# Editing a minibinder against a hemerythrin-like protein

The target, a hemerythrin-like domain-containing protein from Paenibacillus: MTAYLGPAWRRLTEEHRSLGDMVYTLEAKVRAAGMDRGGRRSFPEWVLDDLHRSAAALRAELDLHSLWETKDLFPWLMELFPTPEGHIIVTSLWMLEKEHELADEFFDSFFREVGDLKAGRRGAALTRVLEDLMQAVRLVREHLEAEEDLLLPLMQESLQLAGEQG

The starting minibinder, 89 residues long: MSRVRLLRRLIRFQLRRFGRYRKYFERNSVKKSYAKFFIKIGRQQIEALEKLVDSLPDDSEEARDLRKYFYRSKKKMRKILDDIEELIK

Predicted complex (target, then binder):
């Protein structure tokens, strides 16, 4: 059971760093697009395509990460930390994974609105496209930060136990 | 990390999260089933936190300060969940 600790924490750290980098990059792209839009009514199509591709990549990577967490990591943490505090932390982590449904709604809206903009549909608005994507990205960022905040005490405790066993 | 510091992080985390979801539900049409699930689990999480806060020994100023912070935060969190429930009526 403790032999899983090192690989699990390394994987979590690596995937959160990778996802965090993707979030940072995409957030910066959305902010830059918003600033450049000042008086503009449209973007070059390559900007929309780049945002679309980056958003799709982030969503795919997040889905794979979340699957590993819910299928493997969180059940194992429940057994490793059987205290009431540990159980509240892990239960809170499972609730955070349900937040994917909200992020998915914003991602779906963004993908749909990009299609509407490319088709020239009435009512399509670049500001709504950027707003939906920014909300999705912020939800993912806050999700990763919340997970790290909840997981850090468990990681520190598990390392102390390993040190004591020595 | 002390139990008091851990619980304070958990209380702050939930309060921030509930506020974020109220803003989301105010701005967007959401499935009623998801919002009902969020409210149900949120109330359970408040109750779980309350049990842990109440279980702390009442022998330090730090523990008493945490209880005061929790019950003020509990009022805010419950109002947020009530607000969300009203939105989806």

The site on the target is almost entirely helical. It mixes hydrophobic residues, including I88, W94, M95 and L102, with acidic ones such as E99, E142, D149 and E157.

All structures and binding effects here are computed and would need confirming by experiment. Each mutant is built from, and compared with, the best design so far: the incumbent.

## A binder loop and helix 1

Does D58A outperform the starting design at binding?

Result: No, they are predicted to perform alike. The edit removes a negative charge from a binder loop. Neither version can be placed reliably on the target, so there are no contacts to interpret, and the start remains the incumbent.

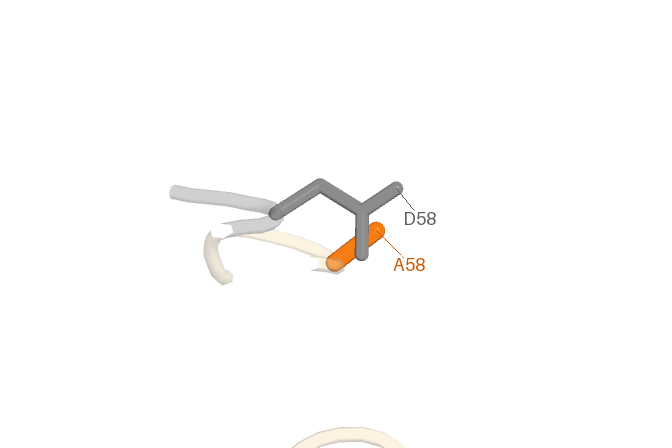
D58A, old side chain in gray and new in orange, with no target residue (blue in other close-ups) near enough to draw. Here and below, any dashes link polar atoms that lie close in one sampled model; the text follows the consensus of the predictions, so the two can differ.

Is the effect of R3K/Y21K on affinity positive, negative, or null?

Result: Strongly positive, by prediction. The binder now has a defined position, with both edits in helix 1. K3 rests against target E85, and K21 forms salt bridges with target E99 and E142. A positive charge plausibly suits that acidic pair, though this mutant alone cannot divide the credit. It becomes the incumbent.

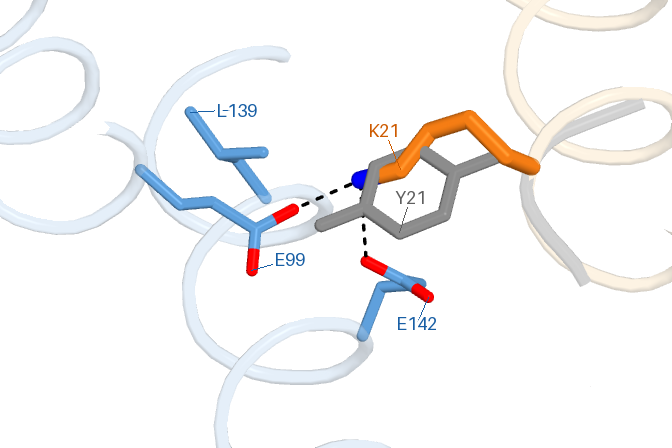
Y21K beside target E99, L139 and E142, with the old binder overlaid on the new pose.

Would the reversal K21Y hurt the binder's grip?

Result: Yes, predicted binding weakens greatly. Tyrosine lies against target L102 instead of bridging the glutamates, and binder Y34 loses its hydrogen bond to target E99. Because K3 is still present, this isolates the value of K21, which probably comes from its charge.

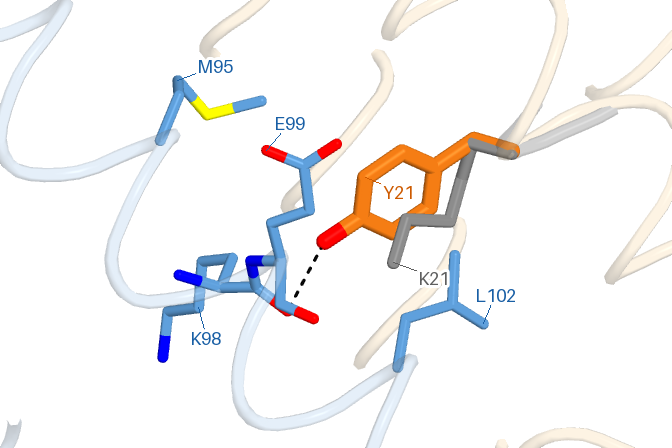
K21Y with target M95, K98, E99 and L102, the old binder overlaid on the new pose.

## Helix 2 around target M95

Does F38I bind better than the incumbent?

Result: No, it is predicted to underperform. Both side chains only graze target M95 from helix 2. Elsewhere, new contacts appear, but binder K21 loses its salt bridge to target E142. The smaller, branched isoleucine may shift how the helices sit.

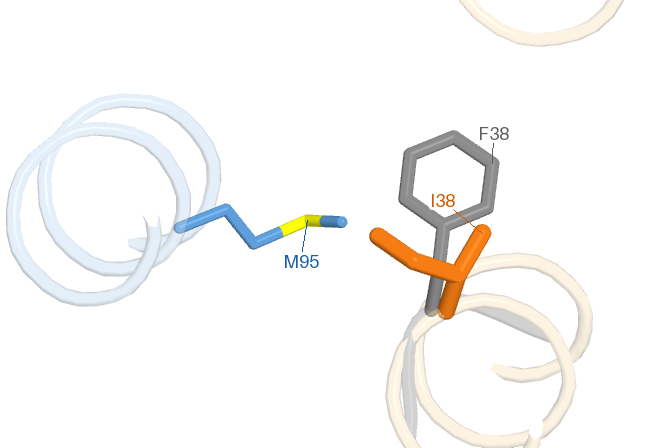
F38I next to target M95.

Does F37L raise affinity, lower it, or leave it unchanged?

Result: It raises computed affinity, and L37 joins the incumbent. Leucine meets target W94 and M95 just as phenylalanine did. On helix 1, binder R5 and R9 gain hydrogen bonds to target Q160, and R5 gains a salt bridge to target E164, although some packing is lost elsewhere. A smaller hydrophobic residue may let the whole binder settle better.

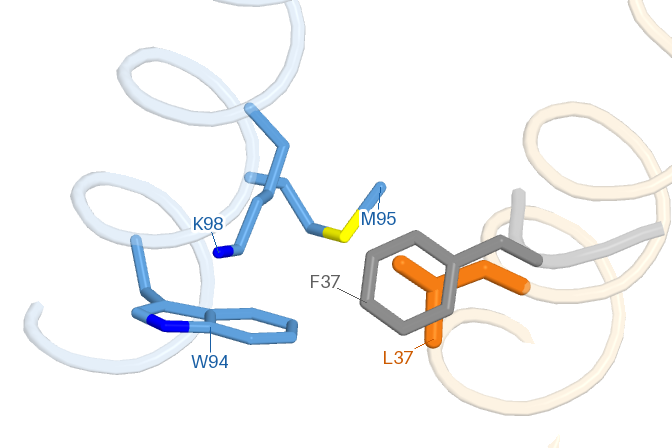
F37L with target W94, M95 and K98.

Would R16Q/Y34R loosen the binder's hold?

Result: Yes, it is expected to weaken binding severely. In the incumbent, R16 pairs with target D149, while Y34 lies across target M95, K98, E99 and L102. The mutant has no dependable placement at all. Losing the charge on helix 1, the ring on helix 2, or both could be responsible.

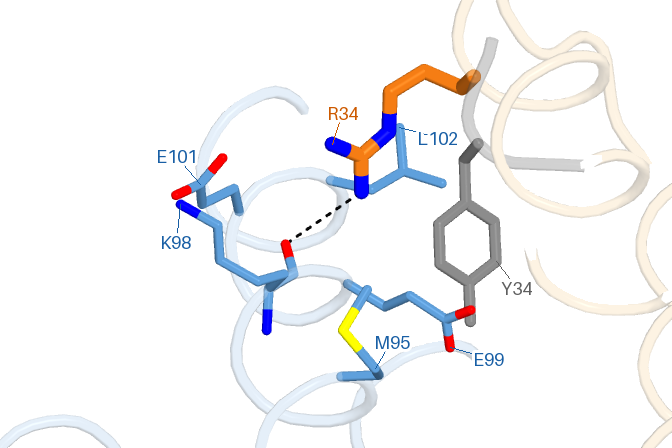
Y34R with target M95, K98, E99, E101 and L102.

## Around target E85

Does L6Q outperform the incumbent?

Result: No, its predicted binding is far worse. Early in helix 1, leucine nestles against target F81 and E85. Glutamine touches target E157 instead, and binder R5 loses its salt bridge to that residue. A polar amide seems a poor substitute for leucine beside an aromatic ring.

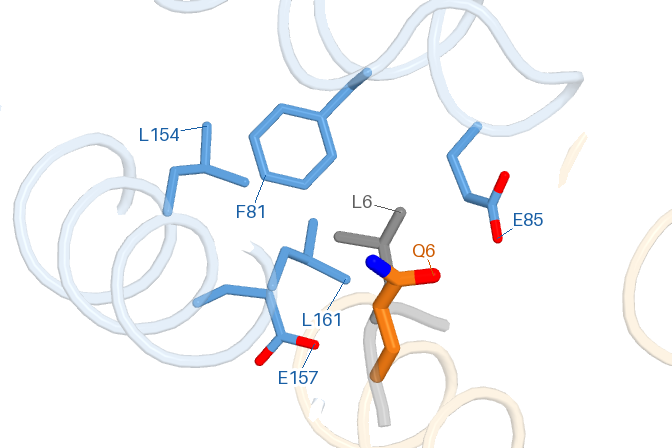
L6Q among target F81, E85, L154, E157 and L161.

Is R16Y/L52F positive, negative, or neutral for affinity?

Result: Sharply negative in the prediction. Y16 still touches target D149 but cannot form arginine's salt bridge. On helix 2, F52 keeps leucine's contacts with target P84 and E85 and also reaches I88. Lost charge pairing or added bulk could explain the drop, but the two edits are not separated.

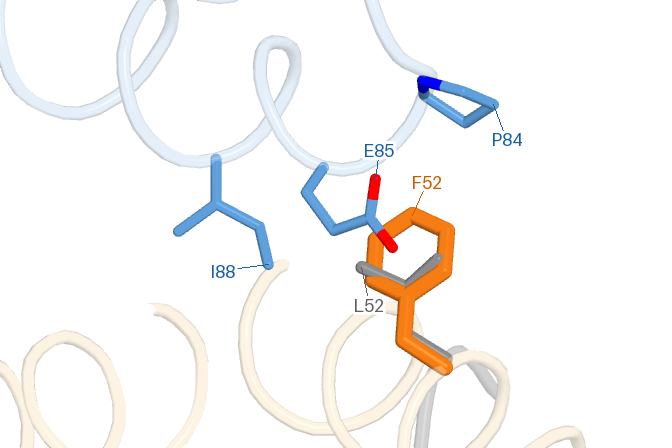
L52F against target P84, E85 and I88.

## Side chains along both helices

Would F13N/F38I hurt binding?

Result: Yes, modelled binding weakens. On helix 1, F13 presses against target S92, D149 and L150, whereas the small, polar asparagine only brushes the surface. I38 keeps the contact with target M95. Since F38I alone hurt an earlier incumbent, the loss cannot be pinned on F13N.

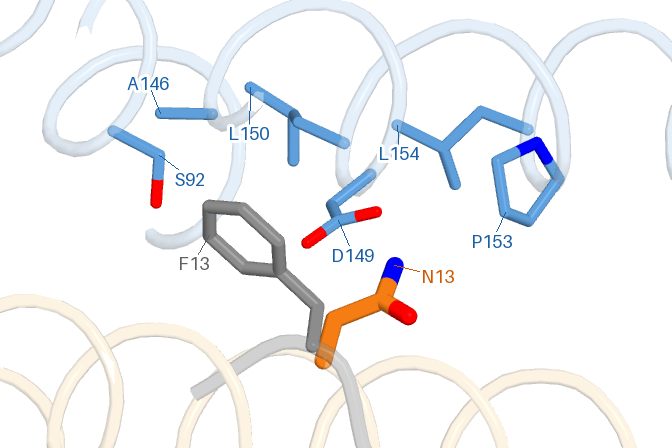
F13N with nearby target residues, including S92, D149 and L150.

Does F38Y beat the incumbent at binding?

Result: No, it is predicted to fall far short. Either ring contacts target M95, so that contact does not explain the outcome. Farther away, binder R5 loses its salt bridge to target E164 and some packing. Together with F38I, this suggests that position 38 is sensitive to both shape and polarity.

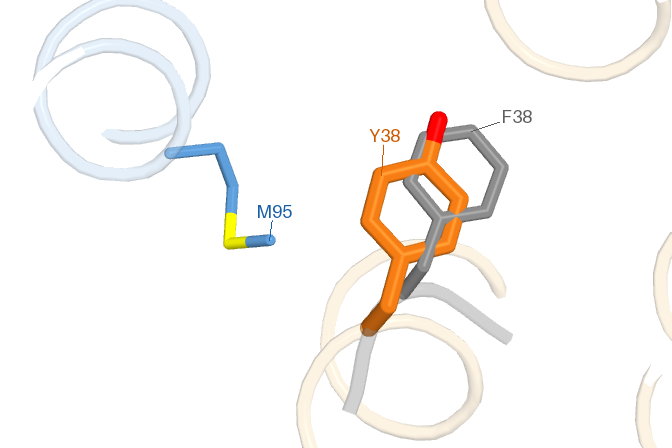
F38Y beside target M95.

Which way, if any, does K3Y move affinity?

Result: Steeply down, as computed. Near the start of helix 1, lysine only skims target E85 in this incumbent, and tyrosine makes fuller contact. However, binder R5 and R9 lose contacts with target Q160. Accommodating the ring may pull the helix away from more useful interactions.

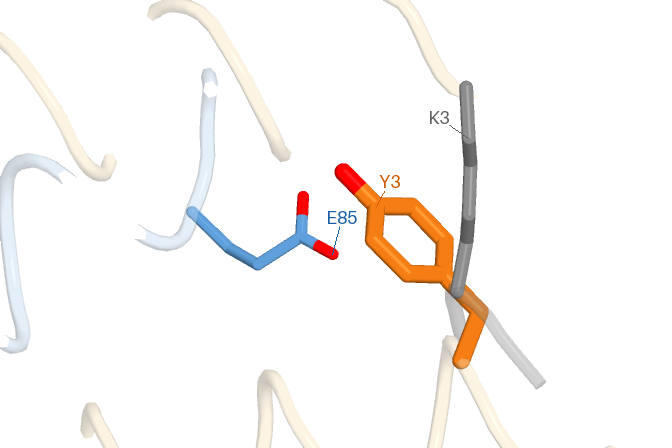
K3Y next to target E85.

Would Y34F weaken the binder's grip?

Result: No, it is predicted to improve it, and F34 is carried forward. The ring on helix 2 still covers target M95, K98, E99 and L102, giving up its hydrogen bond to E99, while binder R17 gains contact with target A146. The ring appears to be what matters; the hydroxyl's bond may not repay the cost of shedding water.

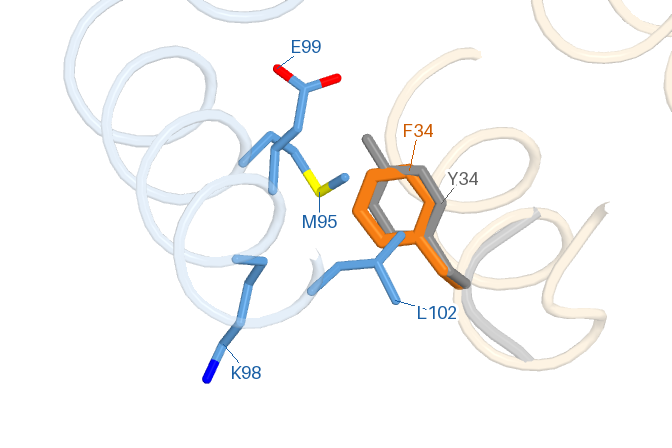
Y34F against target M95, K98, E99 and L102.

Does F13Y outperform this incumbent?

Result: No, predicted binding is about the same, so F13 stays. Both rings sit on target D149 and L150. Binder Q45 gains contact with target I88, while binder R20 loses a salt bridge to target E142. This position seems to tolerate a hydroxyl without benefiting from it.

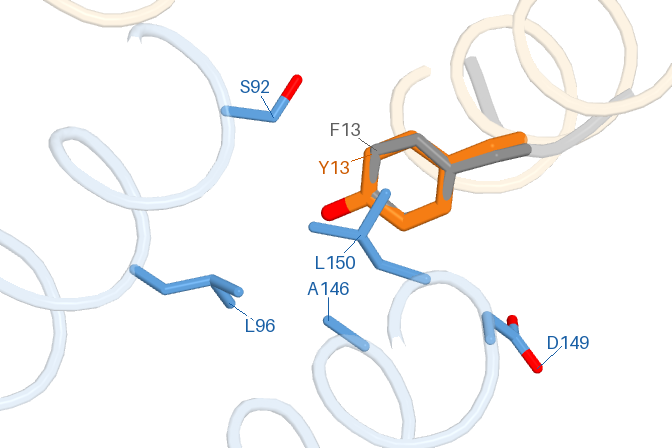
F13Y with target S92, L96, A146, D149 and L150.

Is the effect of R5Q/L10M positive, negative, or null?

Result: Essentially null for predicted affinity, and neither helix 1 edit is kept. Q5 gives up arginine's salt bridges with target E157 and E164. M10 retains leucine's contacts with target I88 and I89 and adds L150. The edits may offset each other, or each may matter little.

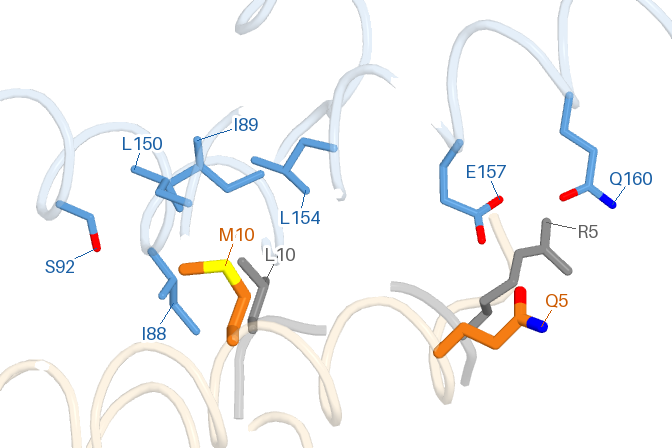
R5Q/L10M with target residues including I88, I89, L150, E157 and Q160.

## The loop between helices 1 and 2

Would N28S hurt the binder's hold on the target?

Result: Yes, the computed loss is large. Asparagine leans on target Q135 and hydrogen-bonds to target R138, whereas serine makes no lasting contact. It is probably too short to anchor the loop.

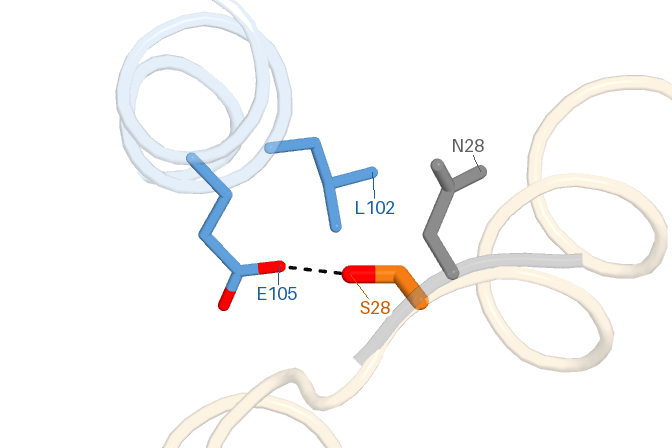
N28S with target L102 and E105, the old binder overlaid on the new pose.

## The whole interface

The best design overall carries R3K/Y21K/Y34F/F37L and is predicted to bind far better than the start, with a confidently modelled interface.

Its sequence: MSKVRLLRRLIRFQLRRFGRKRKYFERNSVKKSFAKLFIKIGRQQIEALEKLVDSLPDDSEEARDLRKYFYRSKKKMRKILDDIEELIK

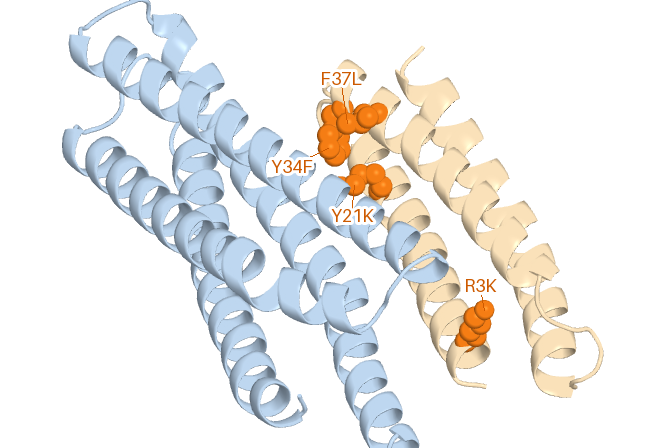
The final complex, target in pale blue and binder in pale orange, with side chains that differ from the start as orange spheres.

The predictions favor positive charge along helix 1, facing the target's acids. The clearest case is binder K21, paired with target E99 and E142. Binder R16, R17 and R20 extend that network, though none is tested alone.

They also favor hydrophobic side chains of particular shapes: leucine at binder position 6 beside target F81, and binder F34, L37 and F38 around target M95. Position 13 accepts phenylalanine or tyrosine, and the loop prefers asparagine at 28 to reach target R138.

On the same evidence, avoid tyrosine at binder positions 3, 21 and 38, isoleucine at 38, glutamine at 6 and serine at 28. Be cautious about replacing binder R16, since both double mutants that do so are predicted to bind far worse.